User: How does a binder grip a patch made largely of small or polar side chains and exposed backbone, where water competes for every hydrogen bond? My target is molybdate-binding protein.

Target: MRARALVAVLLTLTGCSAAQPAAEPSTTGLTGELTVFAAASLQDAFDDLGAEFAEQNPGVTVQPTTYDGSATLATQLTGGASADVFASADTQTMSTVTDAGLAVGPATVFTTNTLEIVVAAGNPLGIDSLADLAALSTSGGKVVLCGVQVPCGSAAHEVLDGLALTPVSEEQNVKAVLTKVQTGDADAGLVYRTDVLSAGGAVDGVPFPEAATAVNEYPIVALEDGAVAQAFVDLVLSDAGQRVLAAAGFSAP

Starting minibinder, 90 residues: SLLDEFLKIKDKDDYDQQQQFFQQILQYQQYDAENGKVDEEGQKLFQQLLFAYNEYNQYYYRGNAKEVFYSYQKLMDAFEQYAEYIESKQ

This is the structural model for those sequences.
């Protein structure tokens, strides 16, 4: 009858071992609101990070993230829009916000991306290169790009140096380019690798070697000096945040 | 005027024209903000417009027709209110 006391000790030891997940406390005492402005290409990753942030911080009201082209978001911010965090698709656009004196602390590059050619599923026009894309644009095909002030348009301009490409329209953000190809309103365009992946097979991506010469660096910055803004920036920079970005197809900085 | 430009688009349901008009609003607001000319009413109307614009773009890309319709109406109301405010300052 004395052997039953040893079984209770083993159960206690098992309980102690289960107390070691690397996770921080499941919830915090933070309160307030979080408003994030993020480049359109970040939509899937930042929706997931926003949901994770809300789970960790139940006292914070997490507003739906505002997604648009980074240039449009920067103009909204300099026009007096209220946000706690800004994440841009390039450093040049971030400099517009930081030079206006809106940042709290330094901007940090947290991920990278590269362009791909986007075409209809199955690549019915057989586009295999930037030269093919340019030829399509001059032979009556509908090629769409981001405007040059938008980070995807700046990257497109860089990789297309020396090629004659005549787009039928220029879009305010990369999601608008993706949508026009997905709906058949355009035959092809330039988007990010992550935008192709987010479409789940509704389009095809065609990688090209020139993309490596125009890698987009994504900086993030707090716009408010409160703990909520910094905690979200910290989540994006954490191992957990970096795994979410990698799963969406972003690369390490 | 900004109101005249709104009246040209308000019944068109043309996403590209709505984006172009939004960019015009941003230019007015950015100029006034840089020059310290944004008053409390202007800031309130700008924030309401940004909320309506973001909601409409979210639904426009997702393709939920009922939510697109209602968010479109809110956006058109916000565009009009901002454009009327700008005209009232002249």

Reply: The starting binder lays its second and third helices against that patch. All structures and binding effects here are computed, not measured, and may be mistaken. Each candidate is compared with the parent, the best design so far.

User: Is leucine in place of Ala33, in binder helix 2, beneficial, detrimental or neutral?

Reply: Neutral, by prediction, so the parent stays. Either side chain rests on target Gly79. Some contacts form elsewhere and others break, with no net benefit.

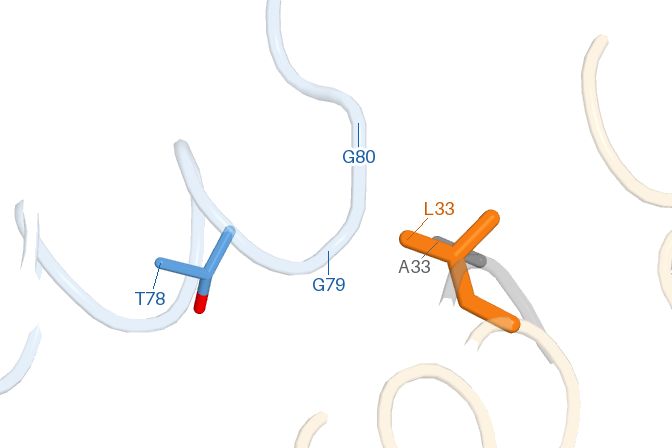
Leucine in place of Ala33 near target Thr78, Gly79 and Gly80, with the old side chain gray, the new orange and target residues blue. The close-ups each come from a single predicted structure, whose polar contacts are dashed; a bond that most other predictions lack is treated as absent in the text.

User: Good or bad for binding: glycine in place of Gln19, in helix 2?

Reply: Bad, in the model. The glutamine has no steady target contact, and glycine only grazes target Gln172. Contacts don't explain the loss, though glycine's flexibility may destabilize the helix.

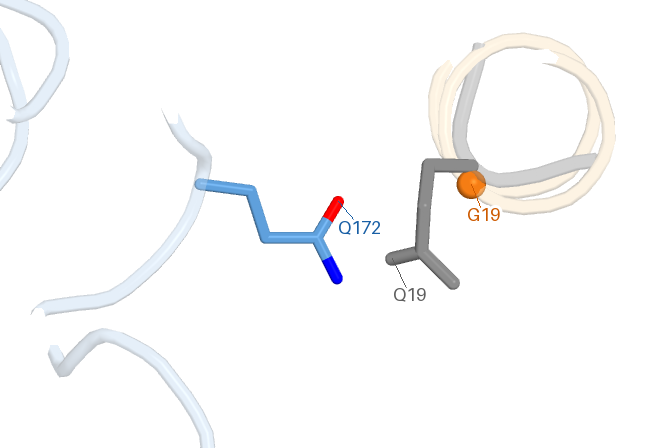
Glycine in place of Gln19, near target Gln172.

User: Where does histidine in place of Asn54, in helix 3, land relative to the parent?

Reply: Below it, as predicted. Histidine keeps asparagine's contact with target Thr66 and adds a hydrogen bond to target Gln76, so the contacts leave the decline unexplained.

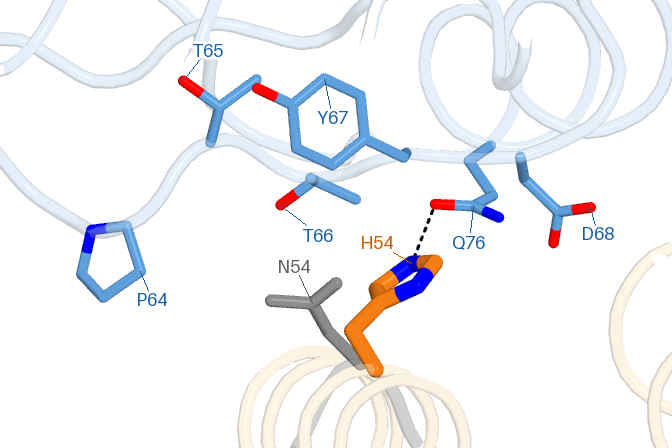
Histidine in place of Asn54, near target Thr66 and Gln76.

User: Is binding lower or higher with tyrosine in place of Leu26, in helix 2?

Reply: Neither; predicted binding is essentially the same. Leucine lies against target Thr75 and Gln76, and the larger ring also reaches Thr72. Packing grows elsewhere, but binder Gln47 loses its hydrogen bond to the target's Gly80 backbone, perhaps cancelling the gain. Leucine stays.

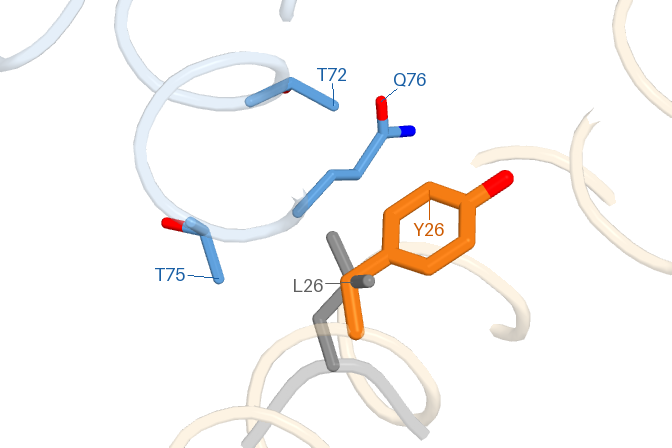
Tyrosine in place of Leu26, near target Thr72, Thr75 and Gln76.

User: Give me a call on tyrosine in place of Asp16, in helix 2: keep, cut or indifferent?

Reply: Cut; modelled binding worsens. Aspartate forms a salt bridge with target Lys180, while tyrosine finds no steady partner. The bridge seems worth more than relief from the like charge of nearby target Glu171.

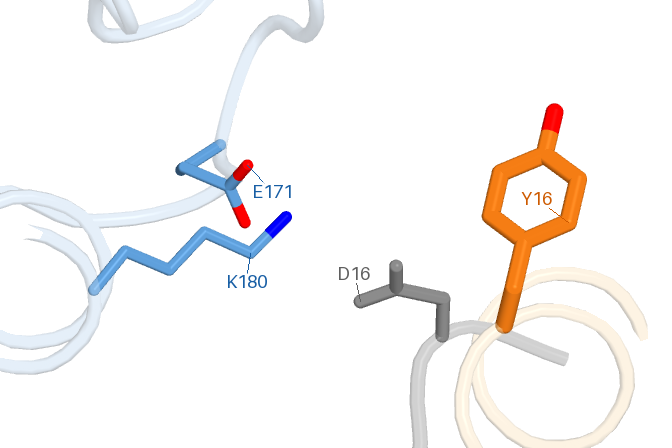
Tyrosine in place of Asp16, near target Glu171 and Lys180.

User: Choose a label for tyrosine in place of Asn54: beneficial, detrimental or neutral.

Reply: Neutral, as computed. Tyrosine retains the contact with target Thr66 and adds packing and hydrogen bonds with target Asp68 and Gln76. Those bonds may only repay the cost of displacing water. The starting design remains the parent.

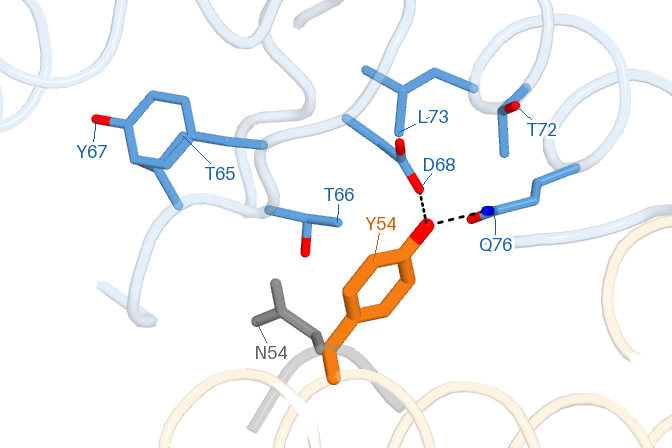
Tyrosine in place of Asn54, near target Thr66, Asp68 and Gln76.

User: Is tyrosine in place of Phe46, in helix 3, good or bad for binding?

Reply: Good, by prediction, and this candidate becomes the parent. Phenylalanine sits against target Ala81, whereas tyrosine covers target Gly79 and Gly80. Glycines leave their backbone accessible, which plausibly suits a flat ring with a polar tip. Binder Gln30, Gln43 and Gln47 also gain packing, while binder Leu26 loses some.

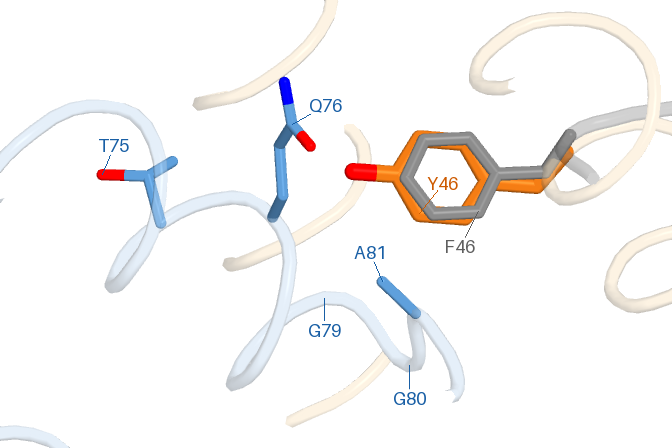
Tyrosine in place of Phe46, near target Gly79, Gly80 and Ala81.

User: Where does serine in place of Gln29, in helix 2, land against the parent?

Reply: Far below it, in the prediction. Glutamine lies against target Gly79 and hydrogen-bonds to its backbone. With serine, the binder cannot be placed reliably. Serine is probably too short to supply that anchor.

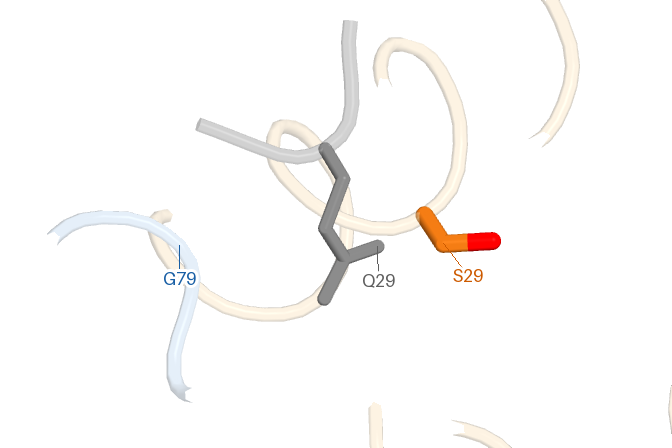
Serine in place of Gln29, with target Gly79.

User: Is binding lower or higher with asparagine in place of Gln27, in helix 2?

Reply: Lower, as modelled. Both amides merely brush target Thr75. Farther away, binder Arg62 loses its contact with target Gln43 and its salt bridge to target Asp47. That may matter, though the link to the mutation is unclear.

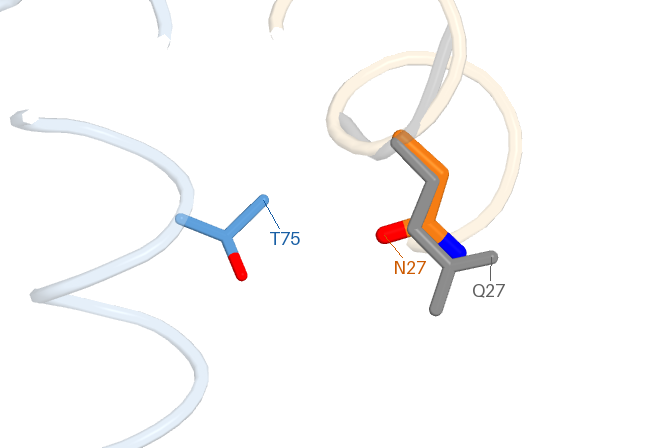
Asparagine in place of Gln27, near target Thr75.

User: Keep, cut or indifferent: histidine in place of Tyr53, in helix 3?

Reply: Keep; predicted binding improves, making this the parent. Tyrosine skims target Asp68 and Gln76, and histidine only Asp68, so the benefit may be indirect. Although some packing is lost, binder Tyr46 gains a hydrogen bond to the target's Gln76 backbone, and binder Arg62 a salt bridge to target Asp44.

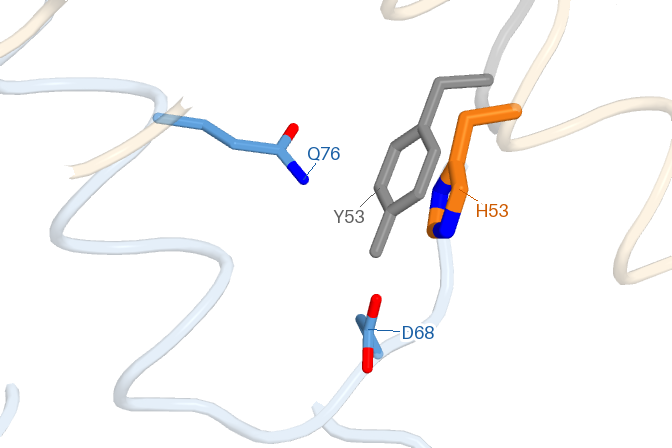
Histidine in place of Tyr53, near target Asp68 and Gln76.

User: Is asparagine in place of Leu50, in helix 3, beneficial, detrimental or neutral?

Reply: Strongly detrimental, by prediction. Leucine nestles against target Gln76 and Ala81; asparagine holds no steady contact, and the binder shifts. This spot appears to need nonpolar bulk that a small amide cannot provide.

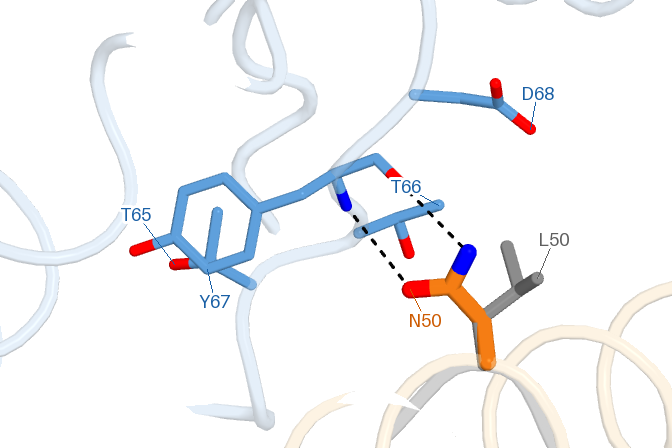
Asparagine in place of Leu50, with the old binder laid onto the new pose, near target Thr65 through Asp68.

User: Good or bad for binding on the current parent: leucine in place of Ala33?

Reply: Neither good nor bad, in the model. Both residues again meet target Gly79. Binder Asn54 gains hydrogen bonds to the target backbone, but the extra bulk brings no overall advantage, so alanine stays.

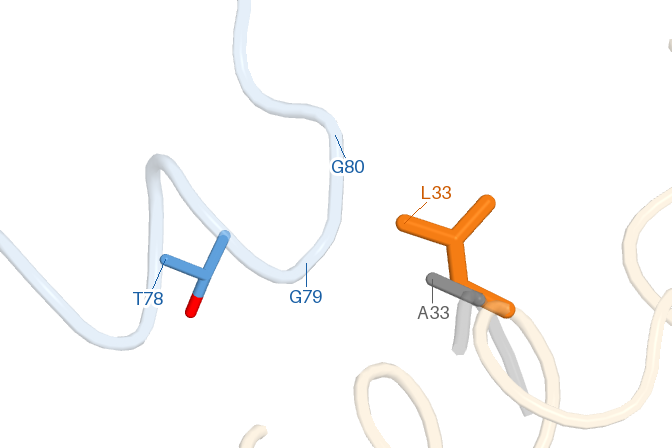
Leucine in place of Ala33, near target Thr78, Gly79 and Gly80.

User: Where does asparagine in place of Gln58, in helix 3, land relative to the parent?

Reply: On par, as computed, and it is not carried forward. Neither amide engages the target steadily here, which may be why shortening it matters little.

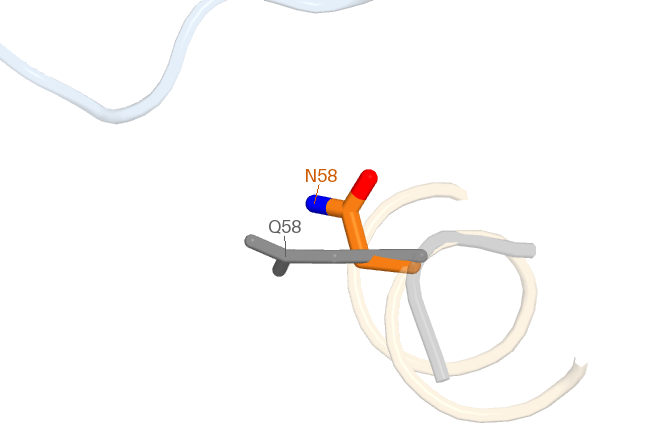
Asparagine in place of Gln58, with no target residue close enough to draw.

User: Is binding lower or higher with valine in place of Gln30, in helix 2?

Reply: Much lower, by prediction. Glutamine presses on target Thr75 and hydrogen-bonds to target Thr78; valine does neither. The binder shifts, separating its Gln29 from target Gly79 and its Leu26 from target Gln76. Short, branched valine likely lacks both the reach and the polarity needed.

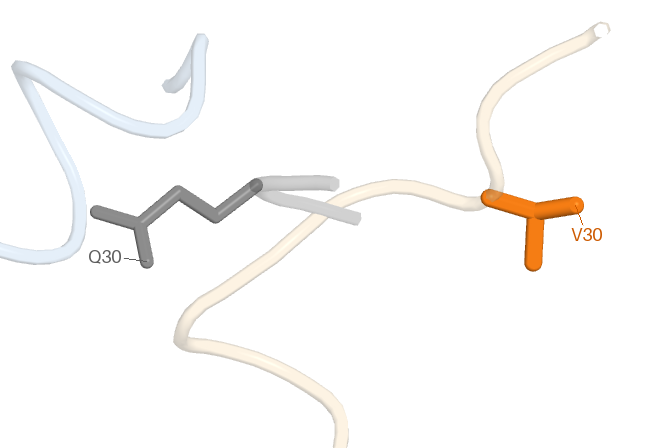
Valine in place of Gln30, with the old binder laid onto the new pose and no target residue close enough to draw.

User: What is your call on serine in place of Asn57, in helix 3: keep, cut or indifferent?

Reply: Indifferent; expected binding is flat, and the parent stays. Asparagine only grazes target Asp68, and serine has no steady contact, so little seems to be at stake.

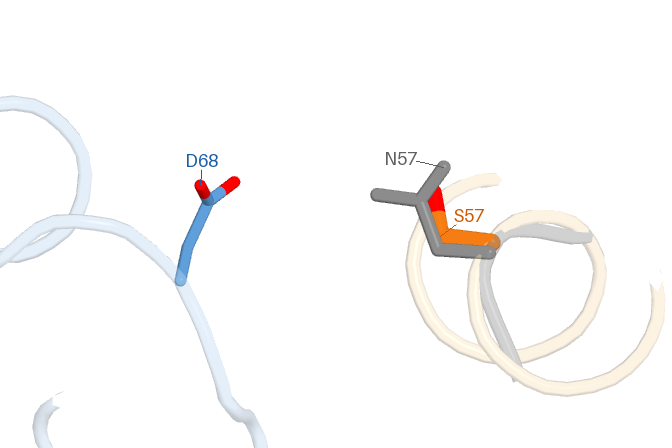
Serine in place of Asn57, near target Asp68.

User: Choose a label for isoleucine in place of Tyr61, in helix 3: beneficial, detrimental or neutral.

Reply: Beneficial, in the prediction, so it is kept. Tyrosine leans on target Thr179. Isoleucine instead meets target Lys175, while its backbone hydrogen-bonds to Thr179. Binder Asn54 and Gln58 gain hydrogen bonds to the target backbone at Thr65 and Tyr67, respectively, though binder Arg62 loses its bridge to target Asp44. The smaller side chain may let the helix settle closer.

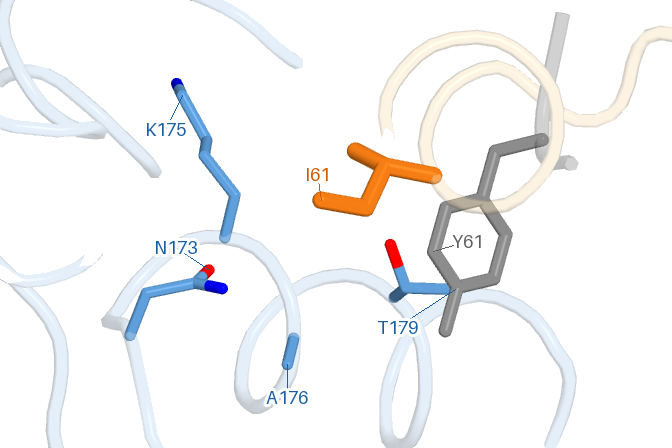
Isoleucine in place of Tyr61, near target Lys175 and Thr179.

User: Which design is best overall?

Reply: The one combining tyrosine in place of Phe46, histidine in place of Tyr53 and isoleucine in place of Tyr61. It is predicted to bind far better than the start, with a confidently modelled interface.

Final sequence: SLLDEFLKIKDKDDYDQQQQFFQQILQYQQYDAENGKVDEEGQKLYQQLLFAHNEYNQYYIRGNAKEVFYSYQKLMDAFEQYAEYIESKQ

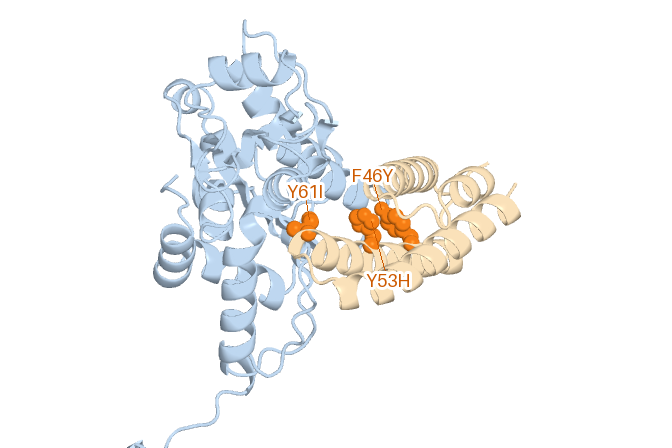
The final complex, with the target pale blue, the binder pale orange and side chains that differ from the start as orange spheres.

User: What does this target want from a binder?

Reply: The predictions favor long polar side chains around a nonpolar contact. Binder Gln29 and Gln30 reach the target's Gly79 backbone and Thr78, while binder Leu50 covers target Gln76 and Ala81. They also favor an acid at binder position 16 for target Lys180, tyrosine at 46 against exposed backbone, histidine over tyrosine at 53, and isoleucine over tyrosine at 61.

They argue most strongly against short side chains at binder positions 29 and 30 or a small polar one at 50, and also against glycine at 19, asparagine at 27 and histidine at 54. Extra bulk alone is not enough: tyrosine at 26 or 54 and leucine at 33 leave predicted binding about the same.